Researcher: Which surface of the target does this antibody Fv cover?

Modeller: It covers a loop, the adjoining helix and nearby strands of human ferredoxin-fold anticodon-binding domain-containing protein 1 (FDXACB1). All structures and binding outcomes here come from a prediction model, not from measurement.

Researcher: The target sequence is: LYPPCYVHDVSFWIDQKKGFDELEFHTVARAVSQDTIISIQFLSRFQHPKTQQVSLCYRLTYQTCDKALTQQQVASMQSQFRKEIQQHLYVIPR

The starting design, numbered sequentially along each chain, is: VH: QVQLVQSGAEVKKPGATVKISCKVSGYTFTDYFMHWVQQAPGKGLEWMGRIRPDDGATRYDPKFQGRVTITADTSTDTAYMELSSLRSEDTAVYYCARDYYPDVSYNRYFDYWGQGTLVTVSS VL: DIVMTQSPDSLAVSLGERATINCKSSQSVLASPDNKNYLAWYQQKPGQPPKLLIYYASTRESGVPDRFSGSGSGTDFTLTISSLQAEDVAVYYCQQYYGHPTFGQGTKLEQL

Computed backbone of the complex, before any changes:
């Protein structure tokens, strides 16, 4: 028996003048999801050839030990997470 | 050619405030973060905080509990660190240090340091 | 906070011999976007500010002699001085910059 899990990717443009705080990114993910995000995997770094803007992409895995998450609950957490990283990490979600 | 020149040593009483300056030359002041680092006698290095001179954005280590204020004056290319409510354990050498720019990283390492400013807190 | 622990606290090495200083972090300092270890080494002589030797764990700063090298990844790092010179007597610090900067407690290197 496996608890259901959901996988969502998040990508965003970083503020290169401020830099990107990866440790804080993990902290925000845990706080918003109340530790429901059990895995955060870096997928890619992309630099736009014209603007030189840098975007990063991470894969988030949502799972609980004791009760099933619904797709709607995960979508809500993902939406909140996107909002929180914009506010706290000065990124622009894609 | 990069230089960070700090103000001279100071002797203060407990409860007083000290303000140390760090004047830069040899580079564009607004392009780099300026950091402040404390080194108590016989002790290691402790990061206090930083400022981005072009917009004045600051970040501080919680260990200094709102006692530290870092500012920058872009008209004179000078950064300042002010430490209030001085205690005897604040007796230390204080350094300004320039970080390495530019990178995607938020936190950085320090390629040039000021000569240090000794602050002695005694009754 | 990421705690940096150096070993040994002090060591004495004969001129021309190898010196090895270790640094461990309480969590990985390997940054995913860059695939680089955010770890620096500094040398500090009495009455002087720290001097940057190594950044990204293994890259020598300009003007630093070849006898200084850094290695390691993740949480375990090493500074090596391949053949000690008299001017290398100093205190050495590691520093991580993956989170807010924190330094090791320092390692005093003396001439035996």
């Amino acid at each position: 028996l496996y608890p259901p899990c959901y996988v969502h990717d998040v990508s965003f443009w970083i503020d290169q003048k401020k830099g990107f705080d990866e440790l804080e990114f993990h902290t925000v993910a845990r706080a918003v999801s109340q530790d429901t995000i059990i895995s955060i995997q870096f997928l890619s770094r992309f630099q736009h050839p014209k603007t030189q803007q840098v975007s990063l992409c991470y894969r988030l895995t949502y799972q609980t030990c004791d009760k099933a998450l619904t797709q709607q609950q995960v979508a809500s957490m993902q939406s909140q997470f996107r909002k929180e990283i914009q506010q706290h990490l000065y990124v622009i979600p894609r | 050619q990069v230089q960070l020149v700090q103000s001279g040593a100071e002797v203060k009483k407990p409860g007083a405030t000290v303000k140390i300056s760090c004047k830069v030359s040899g580079y564009t002041f607004t392009d780099y973060f300026m950091h402040w680092v404390q080194q108590a006698p016989g002790k290691g290095l402790e990061w206090m905080g930083r400022i981005r001179p072009d917009d004045g954005a600051t970040r501080y280590d919680p260990k200094f509990q709102g006692r530290v204020t870092i500012t920058a004056d872009t008209s004179t290319d000078t950064a300042y660190m002010e430490l209030s409510s001085l205690r005897s354990e604040d007796t230390a050498v204080y350094y300004c240090a320039r970080d390495y720019y530019p990178d995607v990283s938020y936190n950085r390492y320090f390629d040039y340091w000021g000569q240090g400013t000794l602050v002695t807190v005694s009754s | 906070d990421i705690v940096m622990t150096q070993s040994p606290d002090s060591l004495a090495v004969s001129l021309g011999e190898r010196a090895t200083i270790n640094c461990k972090s309480s969590q990985s300092v390997l940054a995913s976007p860059d695939n680089k270890n955010y770890l620096a080494w500094y040398q500090q002589k009495p009455g002087q500010p720290p001097k940057l030797l190594i950044y990204y764990a293994s890259t020598r700063e300009s003007g630093v002699p070849d006898r200084f090298s850094g290695s390691g990844s993740g949480t375990d790092f090493t500074l090596t001085i391949s053949s000690l010179q008299a001017e290398d007597v100093a205190v050495y610090y590691c520093q991580q910059y993956y989170g807010h900067p924190t330094f090791g407690q320092g390692t005093k290197l003396e001439q035996l």

Each variant is compared with the template, the best design so far. What does light-chain Y98→N do?

Modeller: Y98 hydrogen-bonds to target E22 and rests against E22 and L23. With asparagine, predicted affinity decreases sharply. No reliable pose emerges, but the small amide probably cannot replace the ring against the helix.

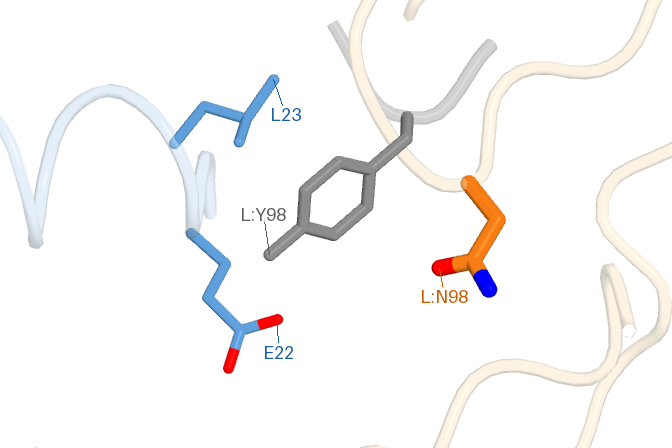
Light-chain Y98→N with target E22 and L23, showing the old side chain in gray, the new in orange and target residues in blue. In every panel, a dashed line is a polar contact in that particular model; a bond that most other predictions lack is treated as absent in the text.

Researcher: And heavy-chain V104→Y?

Modeller: V104 touches target I14 and pairs backbone to backbone with F20. The variant is predicted to bind far worse. Its placement is uncertain, though tyrosine may be too bulky here.

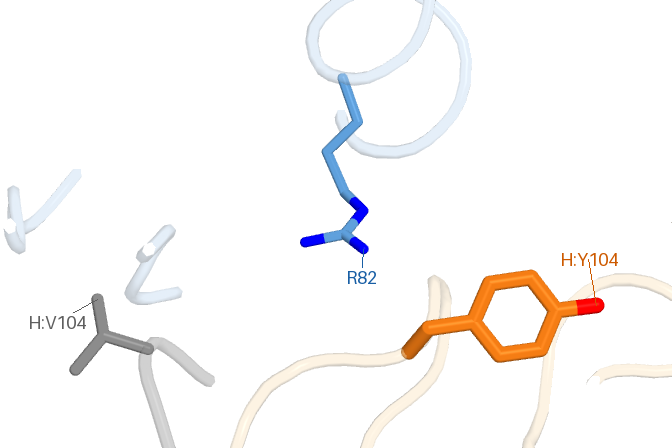
Heavy-chain V104→Y with target R82.

Researcher: What about heavy-chain R52→D?

Modeller: R52 hydrogen-bonds to the backbone of target K17. Predicted affinity increases greatly, and this variant becomes the template. Aspartate forms salt bridges with target K17 and K18, while heavy-chain T30, F33 and Y106 gain contacts with target K17, K18 and Y90, respectively. A negative charge likely suits these lysines much better than a positive one.

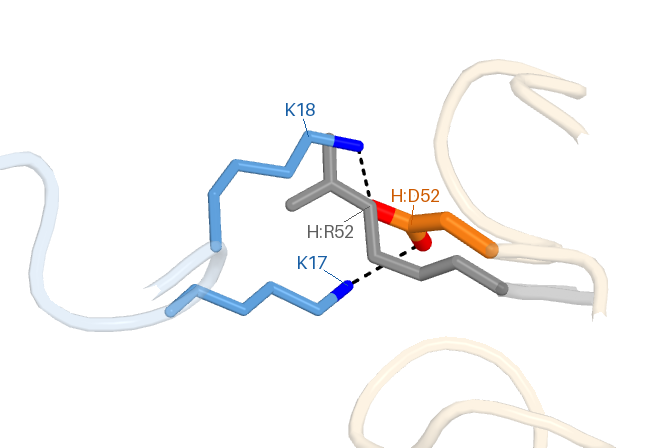
Heavy-chain R52→D with target K17 and K18.

Researcher: How does heavy-chain D55→E fare?

Modeller: D55 forms a salt bridge with target K18. The predicted effect is negative. Glutamate keeps that bridge, but heavy-chain F33 and D52 lose K18, and heavy-chain Y106 loses target Y90. The extra length may shift the lysine away from its other partners.

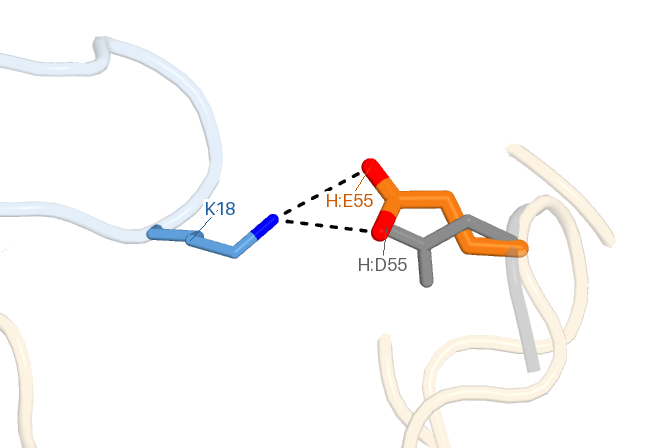
Heavy-chain D55→E with target K18.

Researcher: And heavy-chain R108→Q?

Modeller: R108 hydrogen-bonds to the target backbone at K17 and K18. Predicted affinity decreases steeply. Glutamine finds no lasting contact, and heavy-chain F33 and Y106 lose interactions, despite gains elsewhere. Arginine's reach probably helps hold the target loop in place.

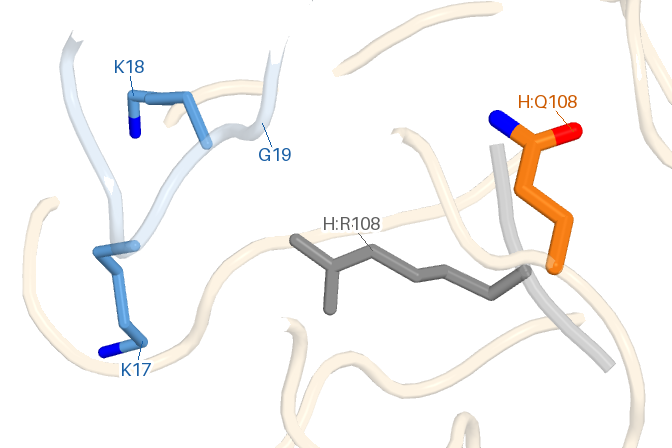
Heavy-chain R108→Q with target K17, K18 and G19.

Researcher: What happens with heavy-chain V104→I?

Modeller: The valine still meets target I14 and the backbone of F20. The variant is predicted to bind slightly better and becomes the template. Isoleucine keeps the same contacts, so they do not explain the gain; it may fill the space a little more snugly.

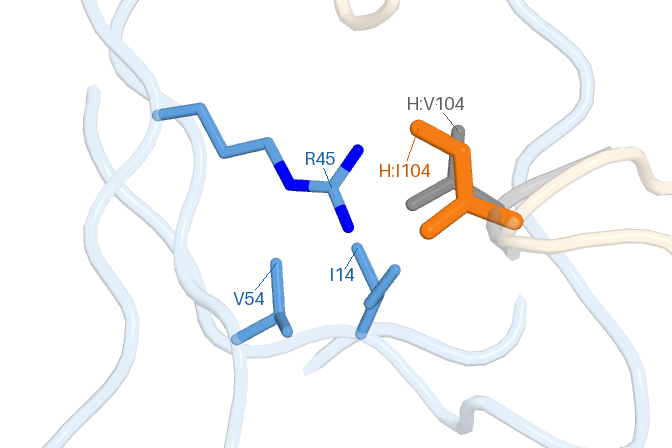
Heavy-chain V104→I with target I14, R45 and V54.

Researcher: What about heavy-chain S105→Q + light-chain Y98→R?

Modeller: S105 only grazes target K18, G19 and F20, while Y98 engages target E22 and L23. Together, the edits decrease predicted affinity. Q105 remains peripheral, R98 forms a salt bridge with E22 and touches L23, and heavy-chain Y106 loses its backbone hydrogen bond to F20. Losing the ring may matter again, but neither edit is isolated.

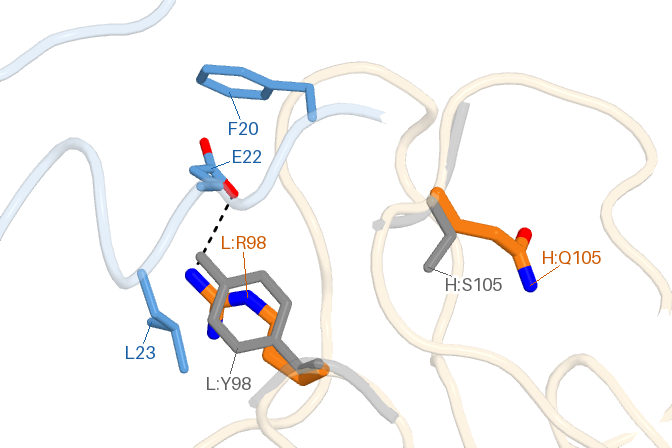
Heavy-chain S105→Q + light-chain Y98→R with target F20, E22 and L23.

Researcher: And heavy-chain A57→E + N107→W?

Modeller: A57 scarcely reaches target K18 and Y90, and N107 just brushes target D21. The predicted effect is slightly positive, so both edits enter the template. E57 forms a salt bridge with K18 and lies against Y90, hydrogen-bonding to it, while W107 hydrogen-bonds to D21. Heavy-chain R59 also bonds to Y90, although heavy-chain R50 now sits near the like-charged K18, possibly limiting the gain. Either edit, or both, could be responsible.

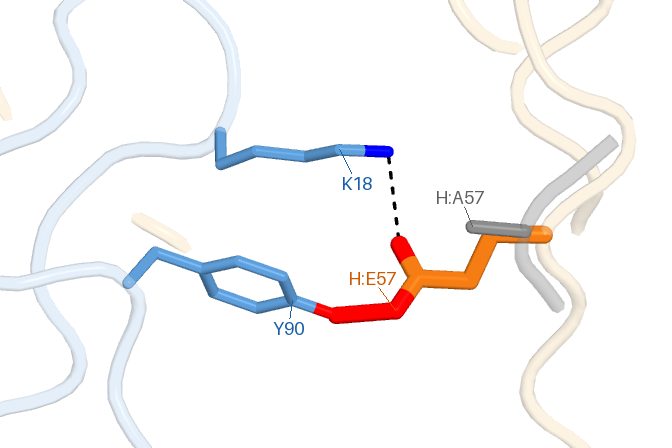
Heavy-chain A57→E with target K18 and Y90.

Researcher: What does light-chain D34→W do?

Modeller: D34 makes only glancing contact with target R45. This variant is predicted to bind worse. Tryptophan settles against target I14, F20 and R45, but heavy-chain D103 loses its salt bridge to R45, and heavy-chain I104 loses I14. The large ring seems to compete for surface the heavy chain already uses.

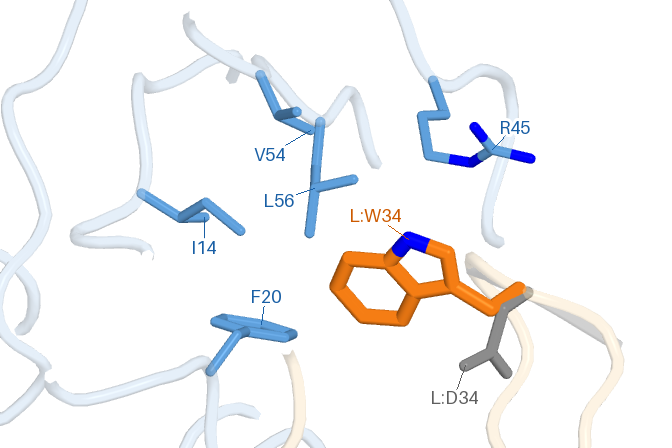
Light-chain D34→W with target I14, F20, R45, V54 and L56.

Researcher: How about light-chain A31→Y?

Modeller: A31 hardly meets target E22. Predicted affinity increases, making this the template. Tyrosine lies against target F20 and E22 and hydrogen-bonds to the F20 backbone. Light-chain P33 gives up its contacts with both, and heavy-chain R50 is no longer close to target K18. The ring and its hydroxyl plausibly make fuller use of this patch.

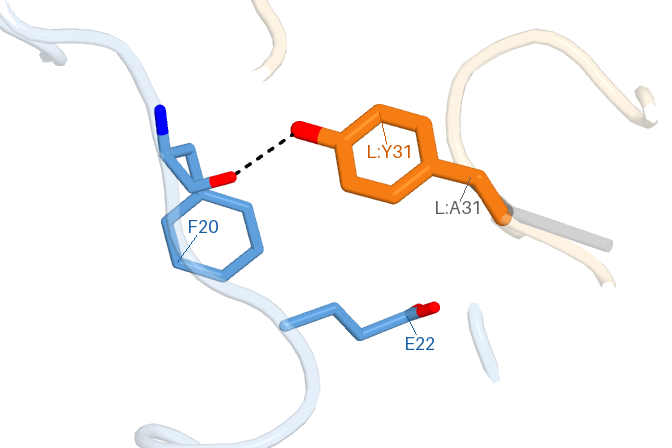
Light-chain A31→Y with target F20 and E22.

Researcher: And heavy-chain D55→W?

Modeller: In the template, D55 pairs with target K18. The predicted effect is strongly negative. There is no dependable pose to interpret, but removing the charge and adding bulk probably disrupts the group around the lysine.

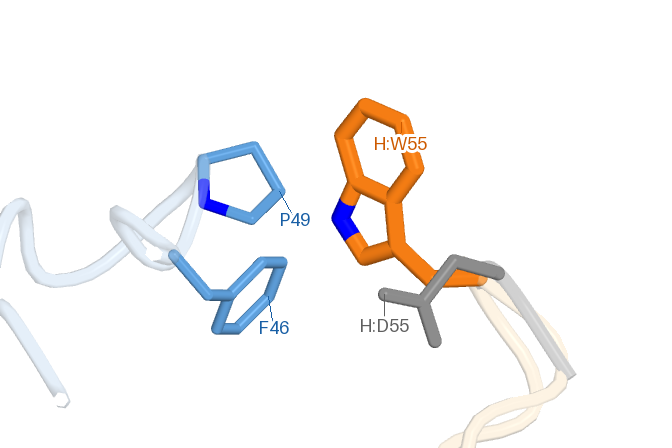
Heavy-chain D55→W with target F46 and P49.

Researcher: What about heavy-chain D55→P?

Modeller: This edit replaces the same partner of target K18, and the variant is predicted to bind much worse. The pose is again unreliable. Proline lacks the charge and may also distort the binder's loop.

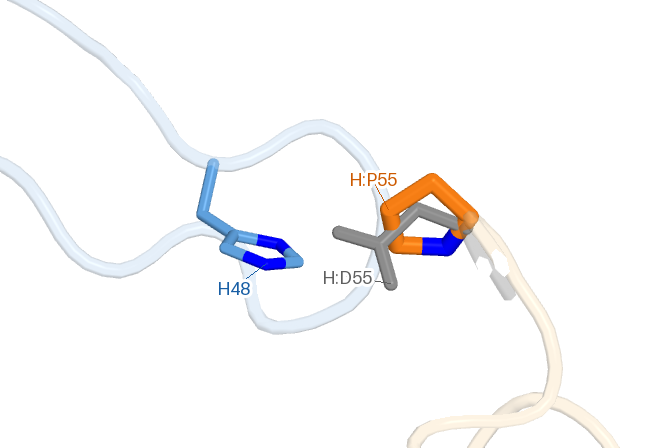
Heavy-chain D55→P with target H48.

Researcher: How does light-chain S32→H fare?

Modeller: S32 hydrogen-bonds to target E22 through both backbone and side chain, and touches target F42. Predicted affinity is essentially unchanged, so the template stays. Histidine preserves those interactions and leans on E22, with a few new contacts elsewhere. Either polar side chain appears to serve.

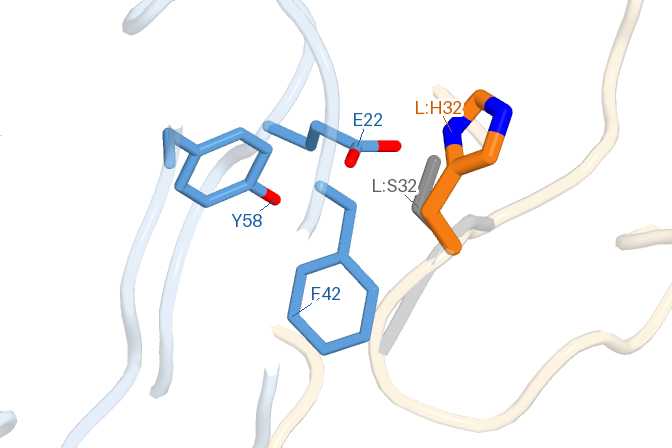
Light-chain S32→H with target E22, F42 and Y58.

Researcher: And heavy-chain S105→T?

Modeller: S105 skims target K18, G19 and F20. The predicted effect is about neutral, and serine is retained. Threonine is similarly marginal, while heavy-chain I104 trades target L56 for V54. Neither small side chain seems to contribute much directly.

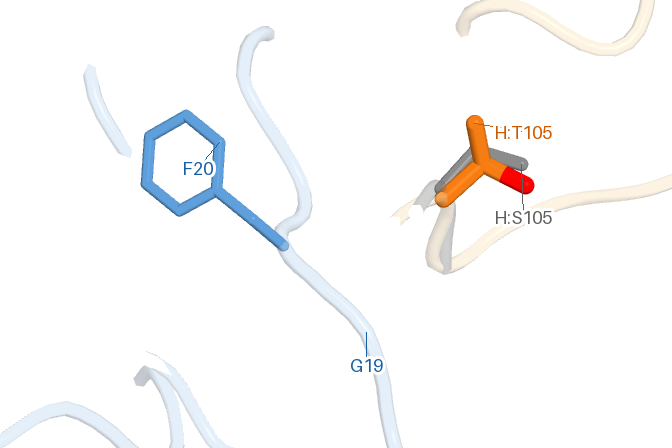
Heavy-chain S105→T with target G19 and F20.

Researcher: Which design ranks best overall?

Modeller: The one with heavy-chain R52→D + A57→E + V104→I + N107→W and light-chain A31→Y. It is predicted to bind far better than the start, with a confidently modelled interface.

Its sequence is: VH: QVQLVQSGAEVKKPGATVKISCKVSGYTFTDYFMHWVQQAPGKGLEWMGRIDPDDGETRYDPKFQGRVTITADTSTDTAYMELSSLRSEDTAVYYCARDYYPDISYWRYFDYWGQGTLVTVSS VL: DIVMTQSPDSLAVSLGERATINCKSSQSVLYSPDNKNYLAWYQQKPGQPPKLLIYYASTRESGVPDRFSGSGSGTDFTLTISSLQAEDVAVYYCQQYYGHPTFGQGTKLEQL

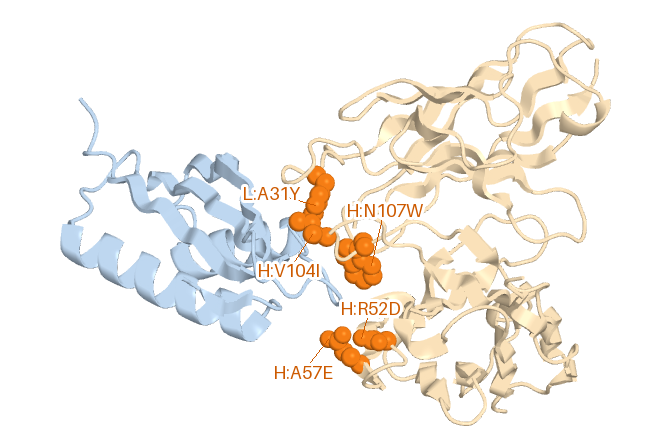
The whole final complex, with the target pale blue, the binder pale orange and side chains that differ from the start as orange spheres.

Researcher: What does this target want from a binder?

Modeller: The predictions favor acidic side chains around target K17 and K18, supplied by heavy-chain D52, D54, D55 and E57, with heavy-chain R108 holding that loop's backbone. Heavy-chain E57 and W107 are supported only as a pair.

They also favor a branched aliphatic residue at heavy-chain 104 against target I14, heavy-chain Y106 along target G19 to D21, and heavy-chain D103 opposite target R45. Around target E22, they favor tyrosines at light-chain 31 and 98 and a hydrogen-bonding residue at light-chain 32.

They argue against arginine at heavy-chain 52, replacing heavy-chain D55 even with glutamate, and shortening heavy-chain R108 or light-chain Y98. Large rings are also disfavored at heavy-chain 104 and light-chain 34, where they likely crowd existing contacts.